User: The target is a putative pre-16S rRNA nuclease from Pseudomonadota, possibly just one domain of it.

Target sequence: MERYPQKYTKALKVLAFDFGTKRIGVAYGQSLTGTAQAVGVIRANDGIPDWNELEALVNNWQPDVFVVGLPFNMDDSESELLLRAQKFGKRLNGRLHKPCFGVDERLTSFEARGEMLRGESSGEVDALAARLILEAWLDGLPPLAATAD

Starting minibinder: SEEEERRYRELMGEDGREALEDARRLARNIRSGEDAAYGLRRIKRNLRRYGFSPRFIAELEKMYLEAARERLQ

This is the structural model for those sequences.
Amino acid sequence: MERYPQKYTKALKVLAFDFGTKRIGVAYGQSLTGTAQAVGVIRANDGIPDWNELEALVNNWQPDVFVVGLPFNMDDSESELLLRAQKFGKRLNGRLHKPCFGVDERLTSFEARGEMLRGESSGEVDALAARLILEAWLDGLPPLAATAD
Amino acid sequence: SEEEERRYRELMGEDGREALEDARRLARNIRSGEDAAYGLRRIKRNLRRYGFSPRFIAELEKMYLEAARERLQ
């Protein structure tokens, strides 16, 4: 799964996902501001998202691309959850025809994670995890070519 | 290149409008002064990387902080 677009010509609006087999956390952000906000949790049935809920979020937020968190084991071994997250990304691309990128979830910092989890309820935790994923992705995204002030 | 610079200049008006809308939306969803400060630091850093002028960034900061104060009342 690709991690970043090889090139892009305009600022990107992004929906990012914290994949789970029963619930999927969702966050929205923009490359211009580099910030993310939690926007919801989608129901899933054995990793298949409720497509009506997902399409409603897509219509509302009008993303250019998708981002999916990739839960690698700390020893780089594959996990069943990793394979299912990658499959979810393929489903997003196949059904909605937007590019989908992966984020290695091991790249999120403990300190940034701690700050986001201070607002905790269980549903809020799923959506906050998606916010962390999106912020990590935005931090690694190269900027558009620009003239410095 | 000149083409990239021209394209970027043509987008700054629309990009500026989108940045203002996004910042206002984020301000309406903050939960604390610490959350507001974190969001503002990220916004300013990224707008600088995208080539927004210091004047535009200062105006956006003013609007963001005003909206954040209203949210936290």
């Amino acid at each position: 799964m690709e991690r970043y677009p090889q090139k892009y010509t305009k600022a990107l609006k992004v929906l990012a996902f914290d994949f789970g087999t029963k619930r999927i956390g969702v966050a929205y952000g923009q490359s211009l501001t580099g910030t993310a906000q939690a926007v919801g949790v989608i129901r899933a049935n054995d990793g298949i998202p409720d497509w009506n809920e997902l399409e409603a979020l897509v219509n509302n937020w009008q993303p250019d691309v998708f981002v999916v968190g990739l839960p690698f084991n700390m020893d780089d071994s594959e996990s069943e959850l990793l394979l299912r997250a990658q499959k979810f990304g393929k489903r997003l691309n196949g059904r909605l025809h937007k590019p989908c990128f992966g984020v290695d979830e091991r790249l999120t910092s403990f300190e940034a994670r701690g700050e986001m989890l201070r607002g905790e309820s269980s549903g809020e935790v799923d959506a906050l995890a998606a916010r962390l994923i999106l912020e990590a992705w935005l931090d690694g995204l190269p900027p558009l070519a620009a003239t410095a002030d | 290149s000149e083409e990239e610079e021209r394209r970027y200049r043509e987008l700054m008006g629309e990009d500026g409008r989108e940045a203002l809308e996004d910042a206002r939306r984020l301000a309406r969803n903050i939960r604390s002064g610490e959350d507001a400060a974190y969001g503002l630091r990220r916004i300013k850093r990224n707008l600088r990387r995208y080539g927004f002028s210091p004047r535009f960034i200062a105006e956006l900061e003013k609007m963001y902080l005003e909206a954040a104060r209203e949210r936290l009342q």

How does this design sit on the target?

Advisor: It has no reliably predicted placement. All structures and outcomes here come from computation, so real binding may differ. Each candidate is compared with the template, the best design up to that point.

User: Should E34K/P54L, in the binder's third and fourth helices, go into the affinity-maturation round? Neither position has known contacts.

Advisor: No; it seems to undermine predicted binding. The candidate also lacks a settled position, so contacts offer no explanation.

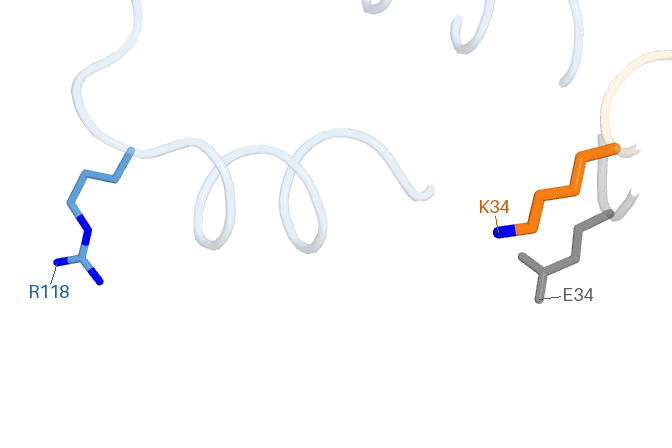
E34K near target Arg118, with old side chains gray, new ones orange and target residues blue. These views use one predicted model apiece and draw its polar contacts as dashes; the text follows the consensus of the predictions, so the two can differ.

User: Is the binder improved by E4A/R31F, in the first helix and a loop, again without known partners?

Advisor: It appears not; modelled binding worsens. Placement stays uncertain, leaving the cause unclear.

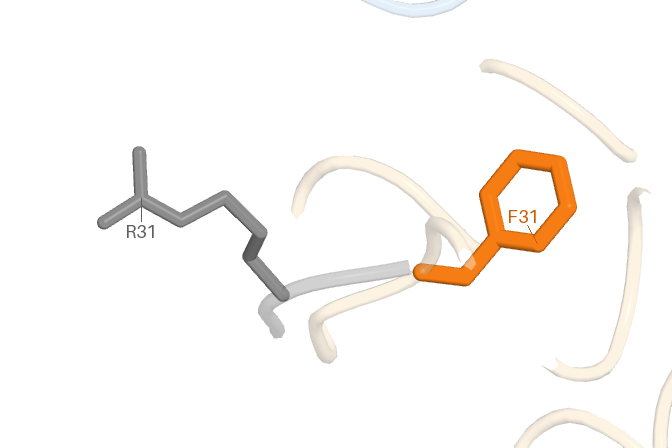
R31F, with the old binder overlaid on the new pose and no target residue close enough to draw.

User: Does R7K/N46D/R49V strengthen binding? These first- and third-helix positions have no defined contacts either.

Advisor: No, predicted binding gets weaker, still with no dependable interface to interpret.

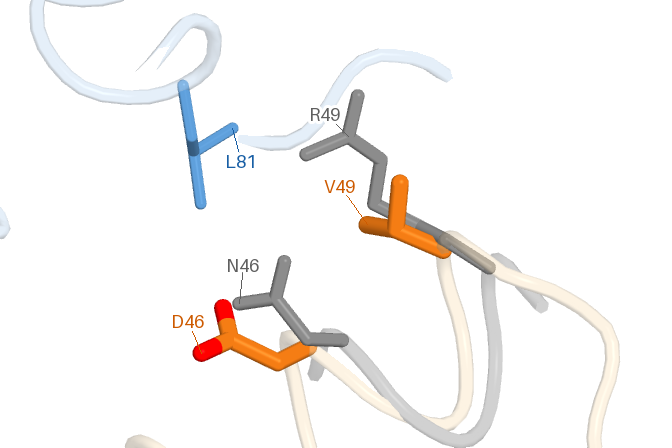
N46D/R49V near target Leu81, with the old binder overlaid on the new pose.

User: Should E18A/R25F go forward? It replaces charged second-helix residues with no established partners.

Advisor: Yes; it seems to boost predicted binding, and becomes the template. The binder now settles into place, with Phe25 against the target's Gln37 and Trp61, and Ala18 grazing its Gln30 and Leu32. An aromatic ring beside tryptophan plausibly provides an anchor, though either substitution could be responsible.

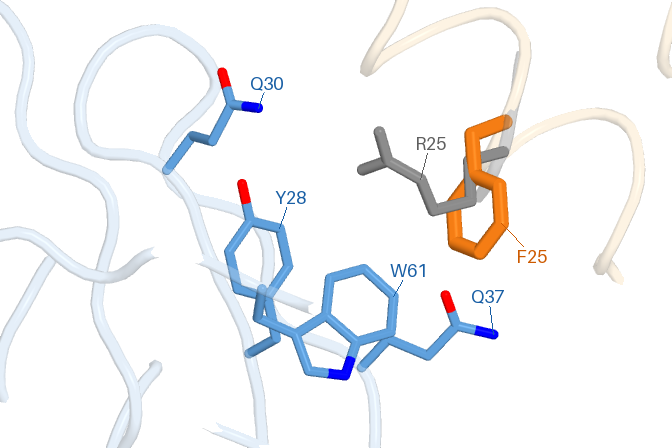
R25F with target Tyr28, Gln30, Gln37 and Trp61.

User: Binder Ala19 brushes target Leu32 and Thr33. In the third helix, Arg42 hydrogen-bonds to the target's Gly34 backbone, touches Glu135 and pairs with Asp139, while Asn46 lies along Leu32 to Gly34, bonding to the Ser31 and Leu32 backbone. Is A19D/R42Q/N46A an improvement?

Advisor: It appears not; predicted binding worsens sharply and the placement becomes unreliable. Losing a salt bridge, removing an amide and putting charge beside leucine could all contribute.

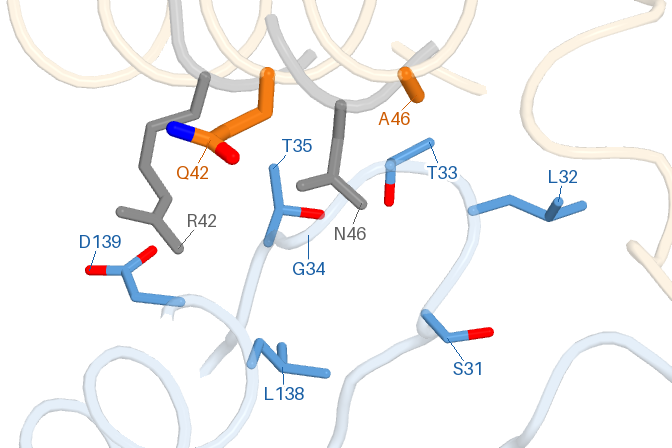
R42Q/N46A overlaid on the earlier pose, with target Ser31 to Thr35, Leu138 and Asp139.

User: Second-helix Asp15 rests against target Leu32. Does D15N strengthen binding?

Advisor: Yes, greatly in the prediction, making this the template. Asn15 keeps that contact; a neutral amide is probably easier to bury there than a carboxylate. Binder Ala18 gains a backbone hydrogen bond to target Gln30, and Ala19 and Leu26 meet target Leu32 and Thr33 respectively, although binder Ile43 and Tyr50 lose some contacts.

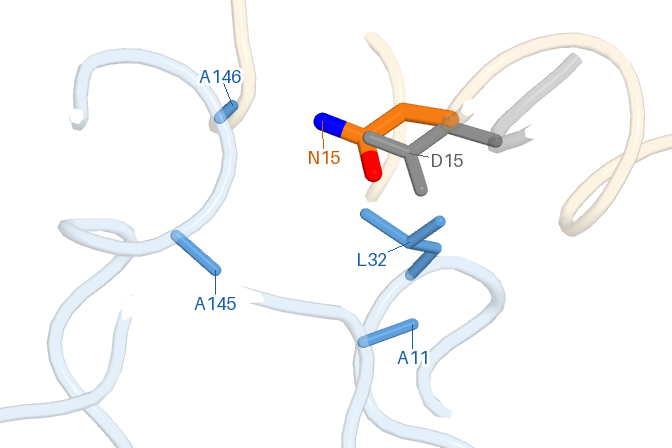
D15N with target Ala11, Leu32, Ala145 and Ala146.

User: Third-helix Tyr50 hydrogen-bonds to the target's Tyr8 and Ser31 backbone and touches Leu32 and Pro143. Should Y50N go forward?

Advisor: Yes; it seems to boost computed binding substantially, and joins the template. Asn50 bonds to the backbone of target Ser31, Leu32 and Leu144, nestling against both leucines. The compact amide likely bridges these loops better than the ring. Binder Asn15 also gains a bond to target Thr9's backbone, while Asp35 loses its salt bridge to target Arg131.

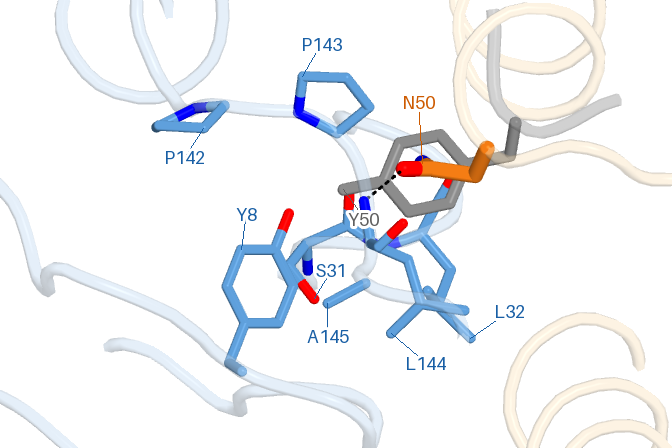
Y50N with target Tyr8, Ser31, Leu32 and Pro142 to Ala145.

User: Binder Ala18 has its backbone bond to target Gln30, Arg45 pairs with target Asp139, and Arg49 bonds to target Leu141's backbone. Is the binder improved by A18Y/R45F/R49H?

Advisor: It appears not; modelled binding is much worse. Tyr18 and His49 keep those bonds and reach target Ala11 and Pro143 respectively, but Phe45 finds no lasting partner. The missing salt bridge is a plausible cause, though it isn't isolated.

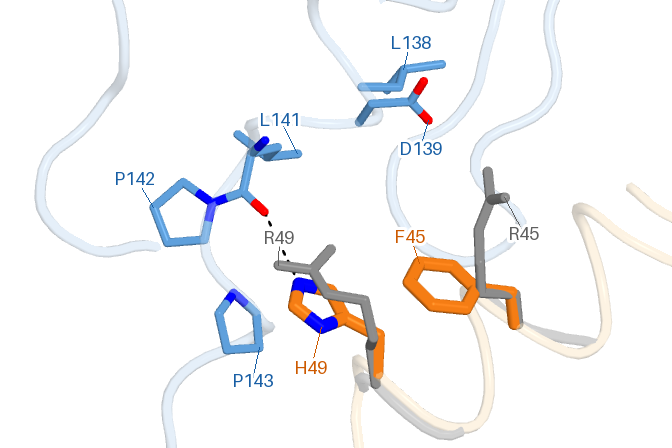
R45F/R49H with target Leu138, Asp139 and Leu141 to Pro143.

User: First-helix Leu11 touches target Thr9, and third-helix Leu47 touches target Thr33. Does L11Y/L47E strengthen binding?

Advisor: No, predicted binding gets far weaker, with no trustworthy placement. Glutamate may be costly at a hydrophobic contact, or tyrosine too bulky.

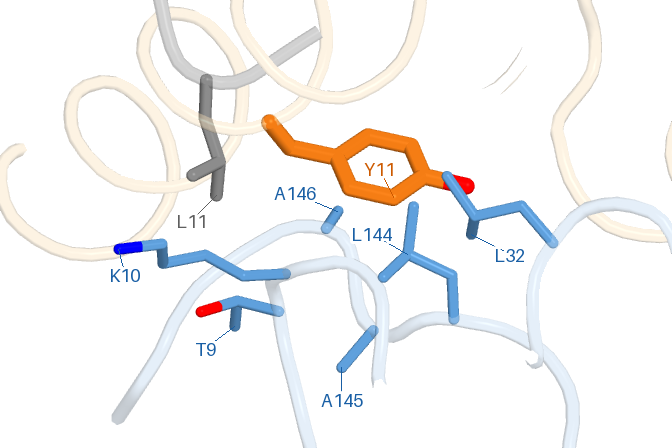
L11Y overlaid on the earlier pose, with target Thr9, Lys10, Leu32 and Leu144 to Ala146.

User: Binder Ala19 meets target Leu32, and Asn46 lies against target Thr33 and Gly34, bonding to Thr33's backbone. Should A19K/N46Q go forward?

Advisor: No; it seems to undermine predicted binding severely, and the binder's position becomes uncertain. Both side chains grow, perhaps crowding a close fit against this loop.

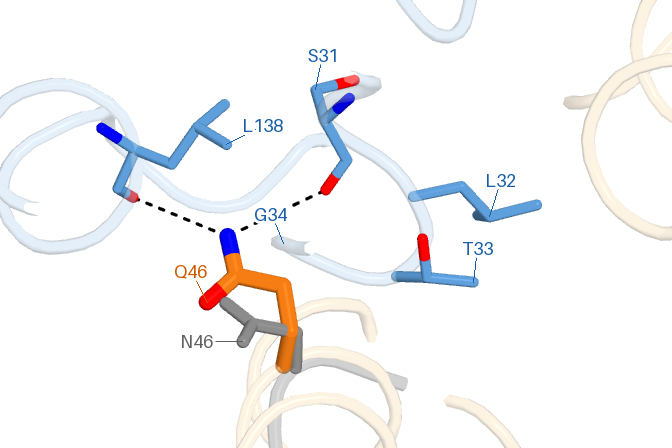
N46Q with target Ser31 to Gly34 and Leu138.

User: Binder Arg7 skims target Thr147. Asn15 bonds to the target's Thr9 and Ala11 backbone and touches Lys10 and Leu32; second-helix Asp22 contacts its Gln30 and bonds to Thr33 and Thr35. Is R7N/N15I/D22H an improvement?

Advisor: It appears not; computed binding worsens. Asn7 has no stable partner. Ile15 touches target Leu32 and Leu144 but loses the backbone bonds, and His22 lies against target Gly29, Gln30 and Thr33 without bonding to Thr35. The added packing probably fails to repay the lost hydrogen bonds.

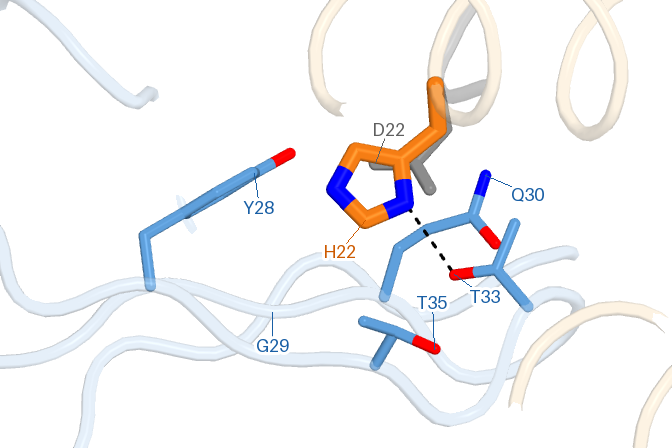
D22H with target Tyr28 to Gln30, Thr33 and Thr35.

User: Does L47I/R49M strengthen binding? It alters the binder's contacts with target Thr33 and the Leu141 backbone.

Advisor: No, predicted binding falls steeply and no convincing pose remains. Methionine cannot donate arginine's hydrogen bond, and isoleucine's branching may fit the helix poorly.

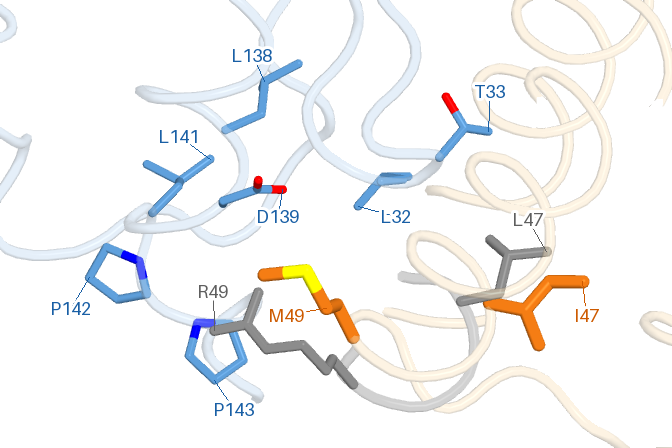
L47I/R49M overlaid on the earlier pose, with target Leu32, Thr33, Leu138, Asp139 and Leu141 to Pro143.

User: Should A18V/L47I/R49K go forward? It changes the same positions, plus the alanine bonded to target Gln30.

Advisor: No; it seems to undermine modelled binding badly. Val18 trades that bond for contact with target Ala11, Ile47 shifts to target Leu32, and Lys49 bonds to the target's Leu138 and Leu141 backbone. Keeping a donor at 49 is not enough here; the branched residues may disturb the fit.

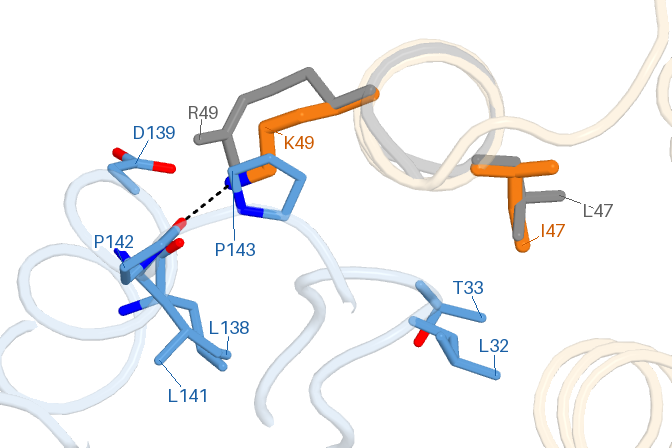
L47I/R49K with target Leu32, Thr33, Leu138, Asp139 and Leu141 to Pro143.

User: Binder Arg7 only skims target Thr147, second-helix Leu26 touches target Thr35, and loop residue Ile30 has no consistent target contact. Is the binder improved by R7A/L26F/I30V?

Advisor: It appears so in the prediction, and this becomes the template. Phe26 spans target Thr35 and Gln37, while Ala7 and Val30 stay off the target. Binder Asp35 regains its salt bridge to target Arg131, although first-helix contacts drop away. The broader ring may explain the gain, but it is not tested alone.

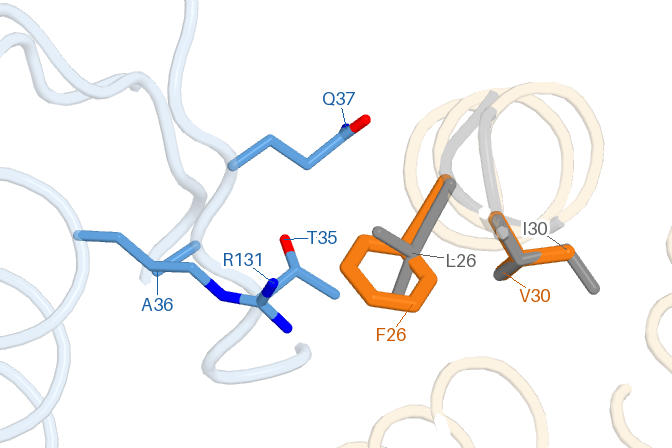
L26F/I30V with target Thr35 to Gln37 and Arg131.

User: Binder Asp22 bonds to target Thr33 and Thr35, Phe25 meets target Gln37 and Trp61, and Arg49 bonds to target Leu141's backbone. Does D22V/F25I/R49H strengthen binding?

Advisor: No, expected binding gets weaker. Val22 touches only target Gln30, Ile25 just grazes Gln37, and His49 meets Pro143 without the backbone bond. Lost hydrogen bonds and aromatic packing probably both matter.

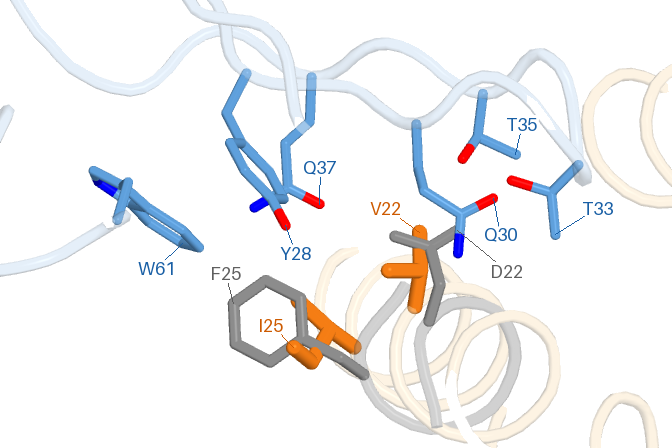
D22V/F25I with target Tyr28, Gln30, Thr33, Thr35, Gln37 and Trp61.

User: Binder Asn50 bridges the target's Ser31, Leu32 and Leu144 backbone, and loop residue Phe52 covers target Leu32. Should N50D/F52Q go forward?

Advisor: No; it seems to undermine predicted binding heavily. Asp50 still touches target Leu32 and bonds to the Leu144 and Ala145 backbone, but loses the Ser31 and Leu32 bonds, while Gln52 disengages. Aspartate's side chain cannot donate to backbone carbonyls, which may compound the loss of hydrophobic cover.

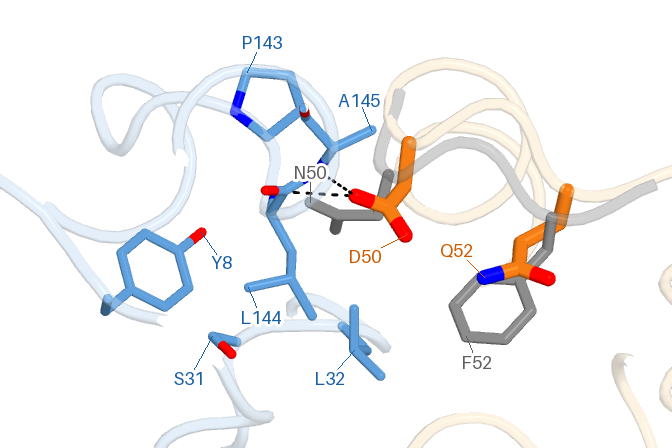
N50D/F52Q with target Tyr8, Ser31, Leu32 and Pro143 to Ala145.

User: Which design is best overall, and what does this target want?

Advisor: The best carries R7A/D15N/E18A/R25F/L26F/I30V/Y50N, with a confidently modelled interface and far better predicted binding than the start.

Final sequence: SEEEERAYRELMGENGRAALEDARFFARNVRSGEDAAYGLRRIKRNLRRNGFSPRFIAELEKMYLEAARERLQ

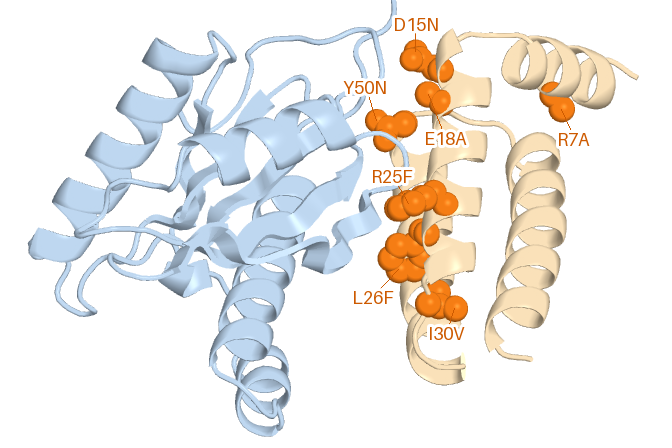
The final complex, target pale blue and binder pale orange, with side chains that differ from the start as orange spheres.

The predictions favor the binder's second and third helices gripping the target's Gln30 to Thr35 stretch. The clearest preferences are for asparagine at binder positions 15 and 50, where neutral amides bond to target backbone.

The rest is inferred from contacts and combined substitutions. Near target Leu32 and Thr33, the predictions favor small Ala18 and Ala19, hydrophobic Ile43, Leu47 and Phe52, and a short amide at 46. Binder Asp22 accepts hydrogen bonds from target Thr33 and Thr35, while aromatic Phe25 and Phe26 together cover Thr35, Gln37 and Trp61. Binder Arg42 and Arg45 complement target Asp139, Arg49 reaches Leu141's backbone, and Asp35 pairs with Arg131.

They disfavor added charge beside target Leu32 and Thr33, larger residues at binder positions 18, 19 and 46, branching next to the backbone at 47, and giving up hydrogen bonds or salt bridges for hydrophobic bulk.